Refining a minibinder against a bacterial GTP pyrophosphokinase

The target is a bacterial GTP pyrophosphokinase, or possibly one domain of it: MSTLERAIVIAAETHEGQLDKADAPYVLHPLRMMLSLSTSDERITAVLHDVVEDCGVSLEMLRAEGFSEQVLEAIDSVTRRVDESYEEFVLRAASNPIGRRVKLADLRDNSDLSRIAHPTAHDYDRIEKYHRAMDTICALEGSDGS

The starting design is a minibinder of 65 residues: MSKKEKRKKRRKRRSDKLLKKLEQIVEDYEEKVKENGGANEEITQKLLKRLKKVIEEFEEVAKEN

The two are predicted to dock like this:
């Protein structure tokens, strides 16, 4: 079974040299997410959540590293699919207990205007969309299924 | 406590210490960016140097697994 430490190393290697919109090292995004979460599986999922989408790492490569099927399913739940609307994606991520927590952390980090020096109207529109997605997920968590 | 359990507990303590160090590195960077009114090359290079060192320490822990 692979470890959080190995996941951190993989993320650092795969995101090396990548910059975010504010010209900061991109790897700070998954690291902040991981630090905001509490369980090992949540942290592993968060720190690896973009390596599949952005960096040419496959779920099969992560399985070969020894990450659990539970972690792989969570990573998959937060990886958007080609024919999936944003709303469908948010609901699918929310249906996985780990993916829900990771997606919330992702949305919170992406909504942080303090890291955008000169926010545009497009940035505000994007952040409003993110806040609506967070509201949707939180409403689902507040439902105890009674 | 068995020898296996003592080794696992020692690794977790090392890992927890490294996670706190990583958290401090990120917090220090964000504070410096806020104080400066934005990132600059000096702030970014200090962050990258600290990150590289802590990532090497995480790699050491991962190899012990």
């Amino acid at each position: 079974m692979s470890t959080l430490e190995r996941a951190i190393v993989i993320a650092a290697e795969t995101h090396e040299g990548q910059l975010d919109k504010a010209d900061a090292p991109y790897v700070l995004h998954p690291l902040r997410m991981m630090l905001s979460l509490s369980t090992s599986d949540e942290r592993i999922t968060a720190v690896l959540h973009d390596v599949v989408e952005d960096c040419g790492v496959s779920l099969e490569m992560l399985r070969a590293e020894g990450f659990s099927e539970q972690v792989l399913e969570a990573i998959d739940s937060v990886t958007r699919r080609v024919d999936e609307s944003y709303e469908e994606f948010v609901l699918r991520a929310a249906s996985n207990p780990i993916g829900r927590r990771v997606k919330l952390a992702d949305l919170r980090d992406n909504s942080d205007l303090s890291r955008i020096a000169h926010p545009t109207a497009h940035d505000y529109d994007r952040i409003e969309k993110y806040h609506r997605a967070m509201d949707t997920i939180c409403a689902l968590e507040g439902s105890d299924g009674s | 406590m068995s020898k296996k359990e003592k080794r696992k507990k020692r690794r977790k303590r090392r890992s927890d210490k490294l996670l706190k160090k990583l958290e401090q590195i990120v917090e220090d960077y964000e504070e410096k960016v806020k104080e400066n009114g934005g990132a600059n090359e000096e702030i970014t290079q200090k962050l990258l140097k600290r990150l590289k060192k802590v990532i090497e320490e995480f790699e050491e822990v991962a190899k012990e697994n």

Every structure and outcome here is a computed view of the interface, and none comes from the laboratory.

The first step makes two replacements in the binder's first helix, S15H and Y29V. Does predicted binding go down? Yes, a long way, and the model can no longer place the binder with confidence. In the starting design, Ser15 lies against the target's Glu5 and hydrogen-bonds to it, while Tyr29 rests on the target's Leu28. Histidine may be too bulky for the first spot, or valine too short for the second, but this pair cannot tell us which. The starting design remains the template, the best design so far, on which the next step is made.

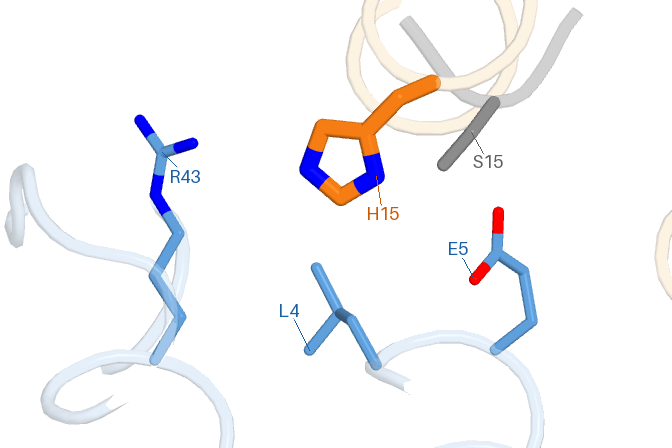
S15H beside the target's Leu4, Glu5 and Arg43, with the old side chain in gray, the new one in orange and target residues in blue. Each close-up shows one of several predicted models, with close polar atoms joined by dashes; the text goes by what most predictions agree on, which may be fewer bonds.

Does a variant with L47E and I55A, both in the second helix, gain or lose predicted affinity? It loses affinity, and its position on the target becomes uncertain. Leu47 had covered the target's Pro25 and Leu28, and Ile55 had met the target's Ala12. A charge on a nonpolar patch could be costly, as could the gap left by alanine, and either may be responsible. We keep neither.

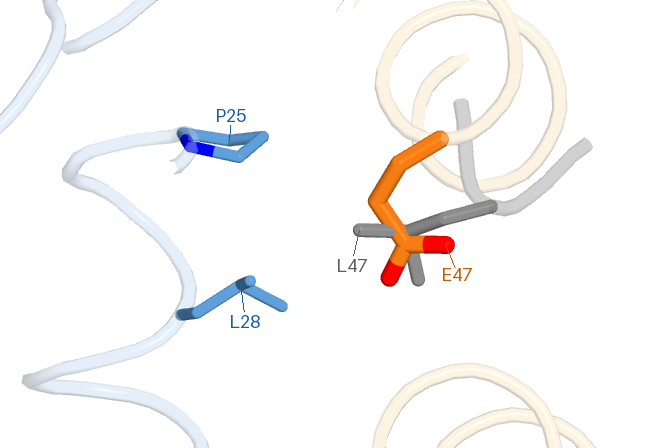
L47E with the target's Pro25 and Leu28.

Would R11K, in the first helix, strengthen the binder's modelled grip? No, it weakens it. Neither arginine nor lysine makes a lasting contact with the target here, and both are positively charged, so the contacts leave this loss unexplained. Arg11 stays.

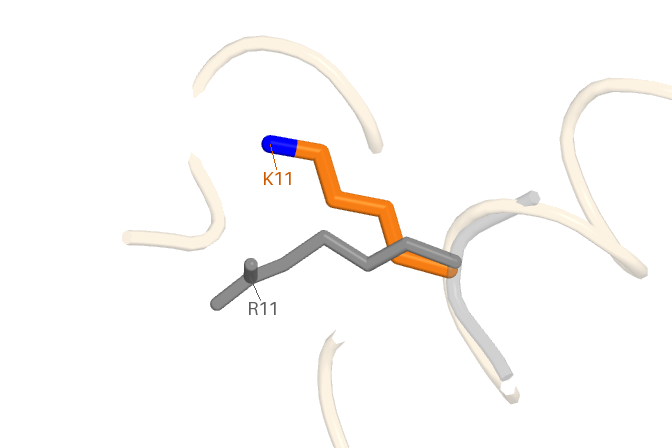
R11K, with no target residue near enough to be drawn.

How do S15T and V26I together alter predicted recognition of the target? Recognition improves. Thr15 keeps the hydrogen bond and the packing that serine had with the target's Glu5. Val26 lay against the target's Arg32, and the larger Ile26 reaches the target's Leu28 as well. Elsewhere, the binder's Tyr29 picks up the target's Ala24, while the binder's Leu19 loses the target's Leu4. Fuller nonpolar packing is a plausible reason for the gain, though this step alone cannot divide the credit. Both replacements enter the template.

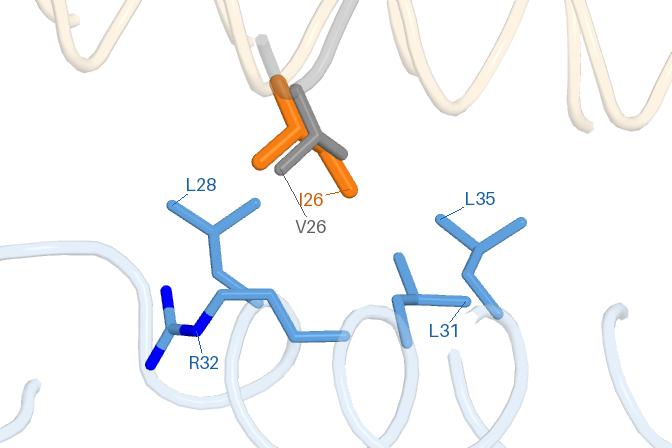
V26I among the target's Leu28, Leu31, Arg32 and Leu35.

Is Y29L likely to gain or lose affinity? It is predicted to lose a great deal, and no reliable binding arrangement emerges. The binder's Tyr29 spans the target's Ala24, in a loop, and Leu28, in a helix. Leucine is hydrophobic too, but it lacks the reach, the flat ring and the hydroxyl, so a nonpolar side chain by itself does not seem to be enough. The template keeps its tyrosine.

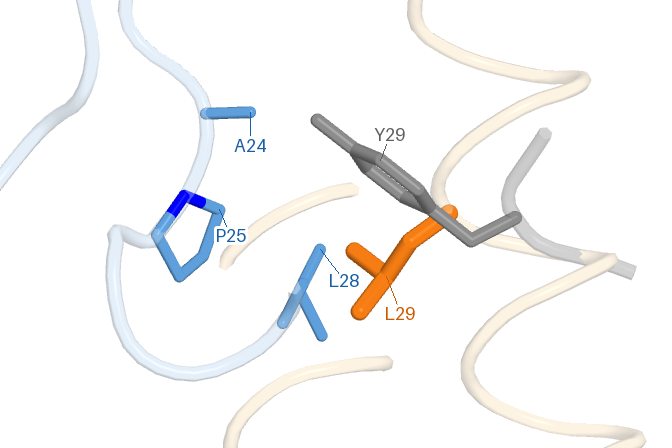
Y29L next to the target's Ala24, Pro25 and Leu28.

What is your verdict on I26V: tighter, looser or the same? Looser, says the prediction. Back at valine, the binder's position 26 still touches the target's Arg32 but gives up Leu28. Because Thr15 is still in place, this reversal isolates the value of isoleucine, whose extra carbon appears to bridge the distance to that leucine. Ile26 stays.

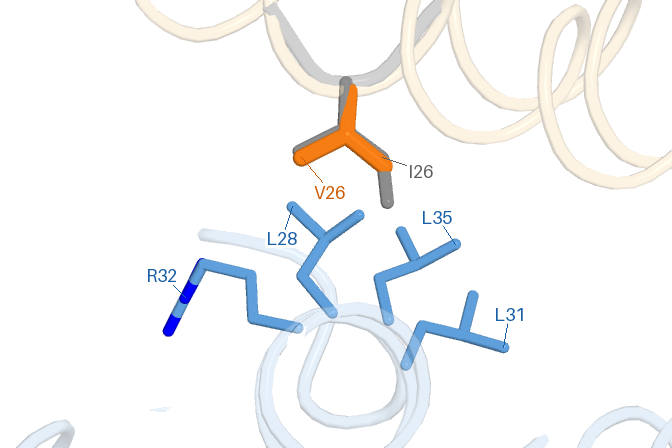
I26V among the target's Leu28, Leu31, Arg32 and Leu35.

After K3A and I55V, does predicted binding go down? No, it stays about level. The binder's position 3, early in the first helix, has no persistent contact with the target as lysine or as alanine. At position 55, valine meets the target's Val9 and Ala12 just as isoleucine does in the template, which suggests that a slightly smaller branched side chain can cover this patch. With no clear gain, neither replacement is carried forward.

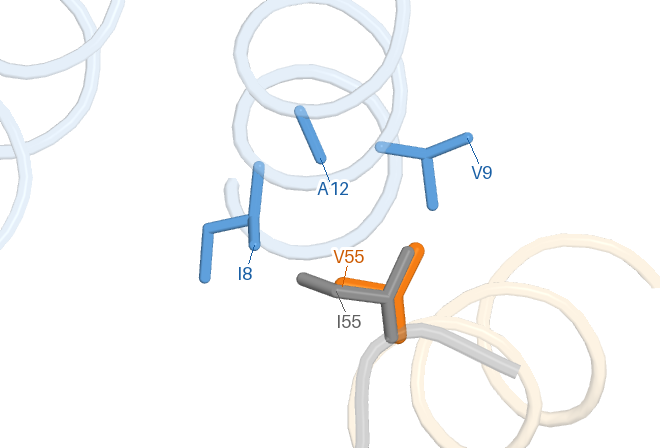
I55V facing the target's Ile8, Val9 and Ala12.

Does the Y29I variant gain or lose affinity in the model? It loses heavily, and the binder's placement is again in doubt. Isoleucine, like leucine, is no substitute for the tyrosine lying over the target's Ala24 and Leu28. Since the two branch differently yet fare alike, the likelier cause is the loss of tyrosine's large aromatic side chain. The template is unchanged.

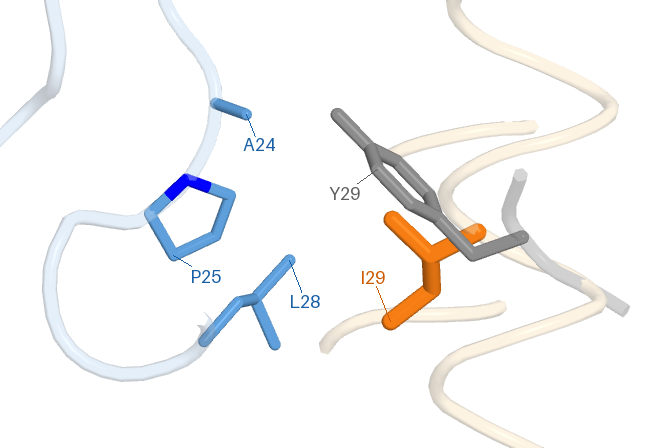
Y29I next to the target's Ala24, Pro25 and Leu28.

Would I55L strengthen the predicted grip? No, binding stays roughly where it was. Leucine keeps the contact with the target's Ala12 and lets go of Val9, at no evident cost. The binder's position 55 seems to accept a medium-sized nonpolar side chain without much regard for its shape. Isoleucine remains in the template.

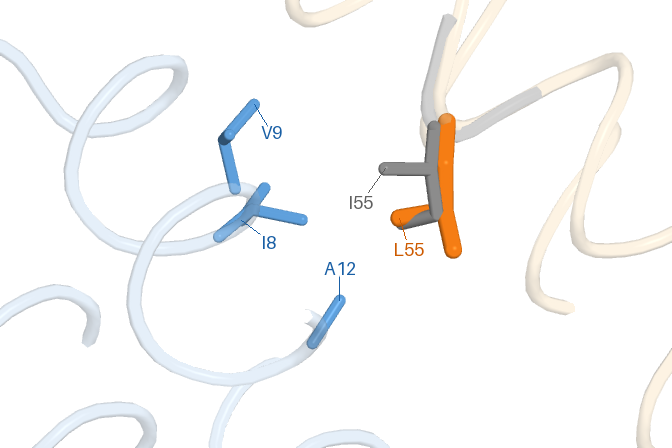
I55L facing the target's Ile8, Val9 and Ala12.

How does L47V alter modelled recognition? It is essentially unchanged. The shorter valine still sits on the target's Pro25 but no longer reaches Leu28. Meanwhile the binder's Leu51, one helical turn along, settles against that same Leu28, which may make up the difference. We continue with Leu47.

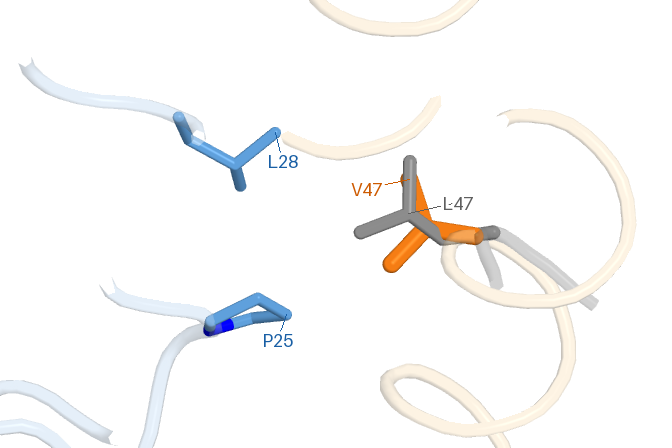
L47V with the target's Pro25 and Leu28.

Is a variant carrying E23A and Y29F likely to gain or lose affinity? A loss is predicted. Yet the partners are the same: the binder's Ala23 touches the target's Leu35 as glutamate did, and Phe29 covers the target's Ala24 and Leu28 as tyrosine did. The contacts therefore do not explain the decline, and we cannot assign it to either replacement. Still, the binder keeps a defined position with phenylalanine, which it did not with leucine or isoleucine, and that supports a role for the ring. Both replacements are dropped.

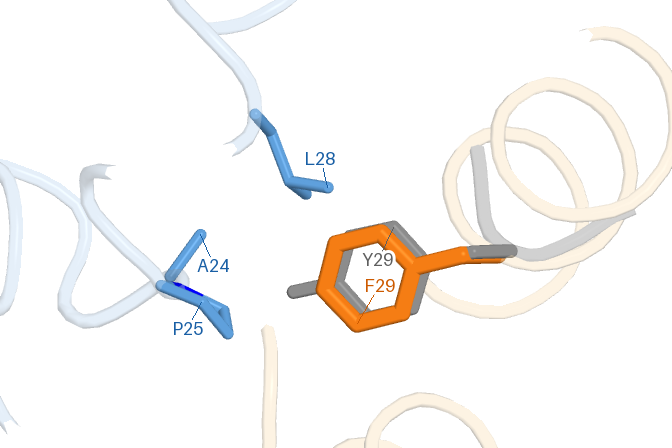
Y29F next to the target's Ala24, Pro25 and Leu28.

And V54I, in the second helix: tighter, looser or the same? About the same, by prediction. The binder's position 54 does not consistently touch the target with either side chain, so the added carbon presumably has nothing new to meet across the interface. Val54 stays.

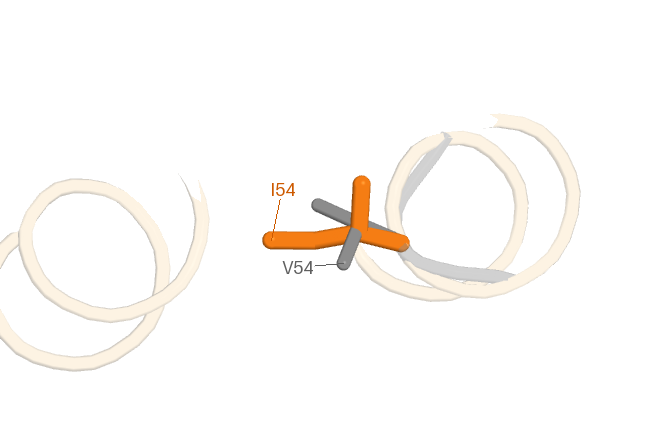
V54I, with no target residue within drawing range.

With L47F, does predicted binding go down? No, it holds about level. Phenylalanine lies on the target's Pro25 and Leu28, as leucine did, while the binder's Ile26 loses touch with the target's Arg32. Valine, leucine and phenylalanine all serve at position 47, so this patch appears to tolerate a range of nonpolar sizes without rewarding extra bulk. The template keeps leucine.

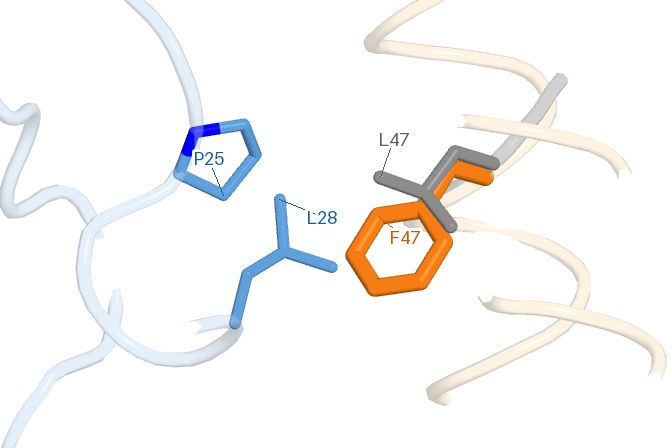
L47F with the target's Pro25 and Leu28.

Does E30Y, in the first helix, gain or lose predicted affinity? It gains. The binder's Glu30 formed salt bridges with the target's Arg32 and Arg115. Tyrosine gives up the charge, but it hydrogen-bonds to Arg32 and lies against Arg115 and the target's Leu28. Salt bridges near the surface compete with water and often contribute less than we expect, so a ring that buries surface while keeping a polar link may be the better bargain. Tyr30 joins the template.

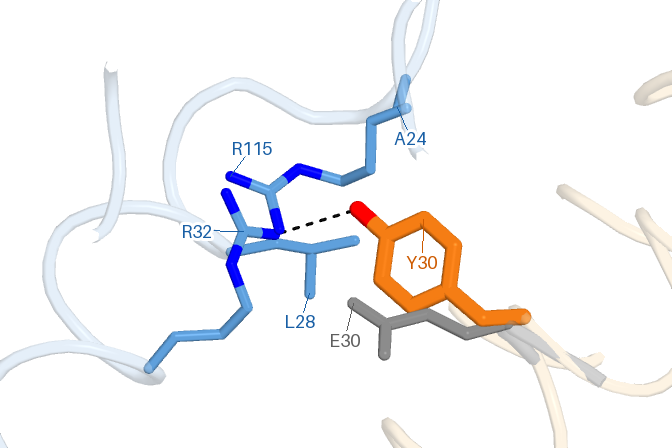
E30Y with the target's Ala24, Leu28, Arg32 and Arg115.

Would R11K strengthen the modelled grip on this new template? No, it weakens it. This time the binder's Arg11 does engage the target, resting on Thr3 and forming a salt bridge with Glu5. Lysine holds neither contact steadily, and although the binder's Tyr30 gains packing against the target's Arg32, the balance is a loss. Arginine's broad charged group may suit this spot better, but that would not explain the earlier loss, when it had no stable partner. Arg11 is retained.

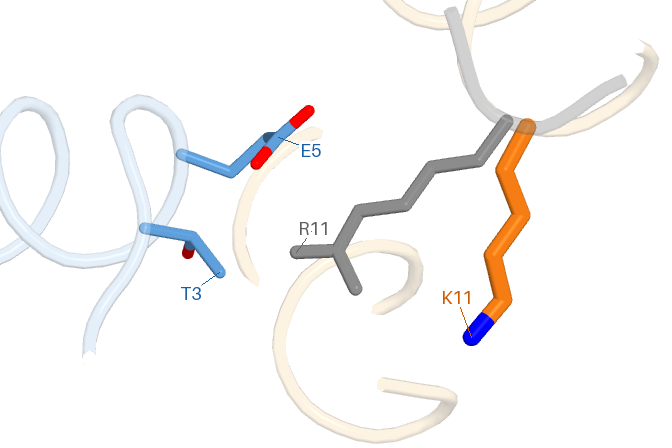
R11K near the target's Thr3 and Glu5.

How do E23P and L47F together alter predicted recognition? It worsens sharply, and the model finds no dependable placement for the binder. Glu23 had rested on the target's Leu35, and Leu47 on the target's Pro25 and Leu28. L47F alone made little difference on the previous template, so suspicion falls on the proline. It has no backbone amide hydrogen to donate and could kink the first helix in the middle of its binding face. Neither replacement is kept.

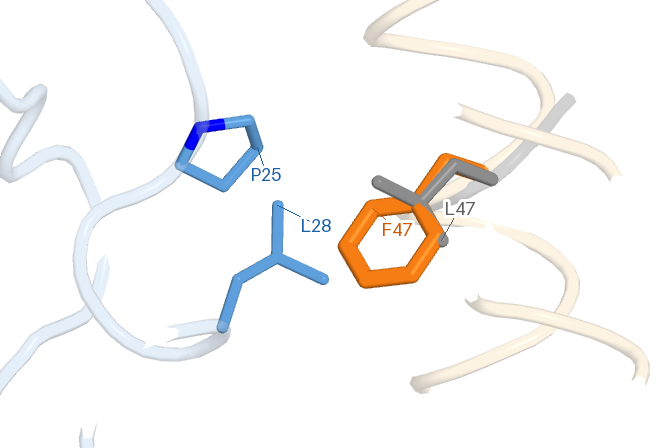
L47F beside the target's Pro25 and Leu28.

Is T15K likely to gain or lose affinity? The prediction is a large loss. Lysine still touches the target's Glu5, but threonine's hydrogen bond disappears and no salt bridge takes its place. The binder's Leu19 regains the target's Leu4, which does not rescue the design. Opposite charges help most when the geometry lets them meet, and this position probably lies too close to Glu5 for a long side chain. That reading also fits the earlier variant containing histidine. Thr15 stays.

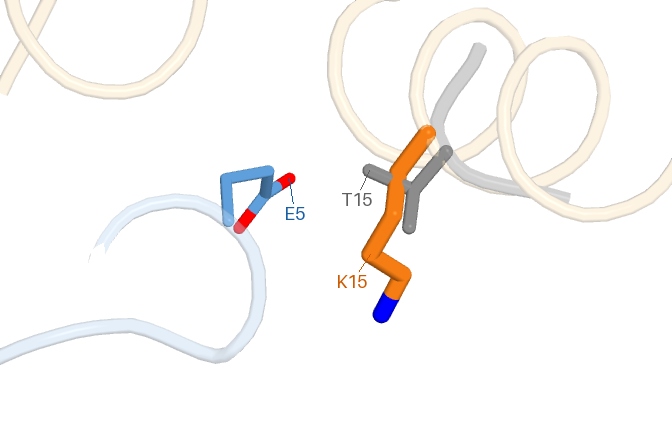
T15K with the target's Glu5.

What is your verdict on L51Y, in the second helix: tighter, looser or the same? Tighter, in the model. Leu51 only grazed the target's Val27, Leu28 and Leu31, whereas tyrosine sits properly against Val27 and Leu31. The binder's Tyr30 also gains packing on the target's Arg32, and the binder's Ile55 loses the target's Val9. The larger side chain seems to fill space that leucine left open. Tyr51 goes into the template.

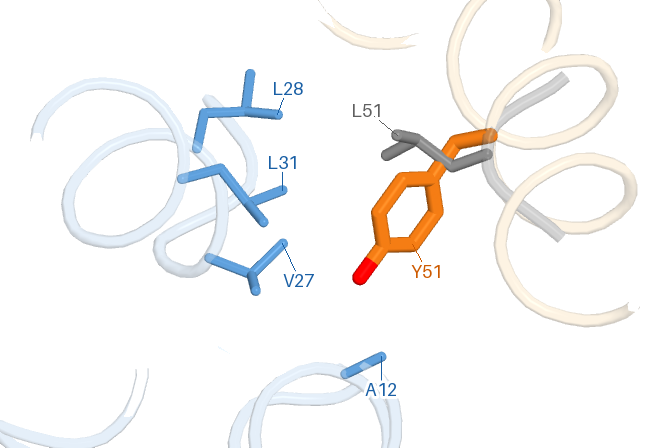
L51Y among the target's Ala12, Val27, Leu28 and Leu31.

After R11K and E59I, does predicted binding go down? No, it stays about level. The binder's Arg11 had a hydrogen bond to the target's Thr3 and a salt bridge with Glu5, and lysine merely brushes those residues. In the second helix, Glu59 sat near the like charge of the target's Glu13, while isoleucine removes that charge and meets the target's Val9. The binder's Leu22 and Ile26 both lose the target's Leu31. Since R11K alone was unfavorable twice, E59I may be offsetting it, but E59I was never tried by itself. The template stands.

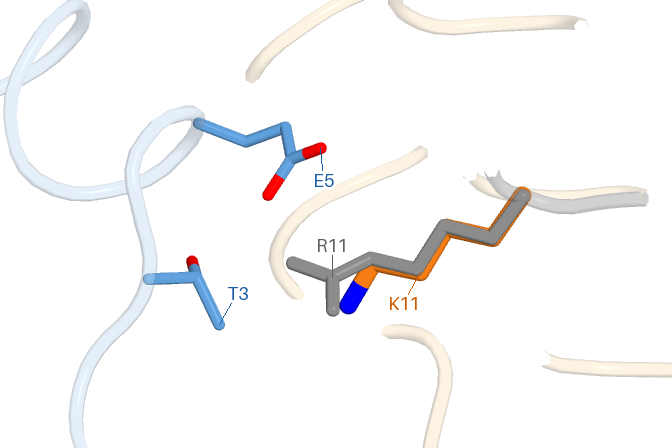
R11K beside the target's Thr3 and Glu5.

The best design overall carries S15T, V26I, E30Y and L51Y. It is predicted to bind far better than the starting design, with a confidently modelled interface, and its sequence is: MSKKEKRKKRRKRRTDKLLKKLEQIIEDYYEKVKENGGANEEITQKLLKRYKKVIEEFEEVAKEN

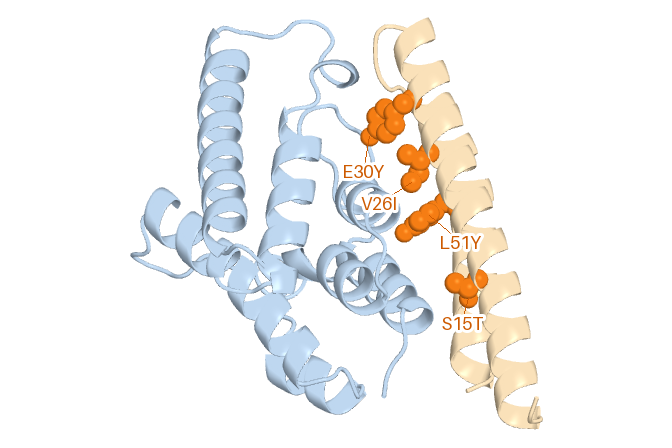
The whole final complex, with the target in pale blue, the binder in pale orange and the side chains that differ from the start as orange spheres.

So what does this target want from a binder? The predictions favor close packing over the target's Ala24, Pro25, Val27, Leu28 and Leu31. On the binder, that means isoleucine in preference to valine at 26, tyrosine at 29 and a large ring such as tyrosine at 51. At 30 they favor tyrosine over glutamate, combining packing with a hydrogen bond where the target presents Arg32 and Arg115. Around the target's Thr3 and Glu5, they favor arginine at binder position 11 and a small hydroxyl-bearing side chain at 15. Binder positions 47 and 55 are more forgiving, each accepting several nonpolar side chains.

The predictions argue against aliphatic replacements at binder position 29, lysine at 15 and lysine alone at 11. From paired replacements, and so less certainly, they also warn against histidine at 15, proline at 23, and glutamate at 47 combined with alanine at 55. Whether removing the binder's charge at 59, beside the target's Glu13, would help by itself remains open.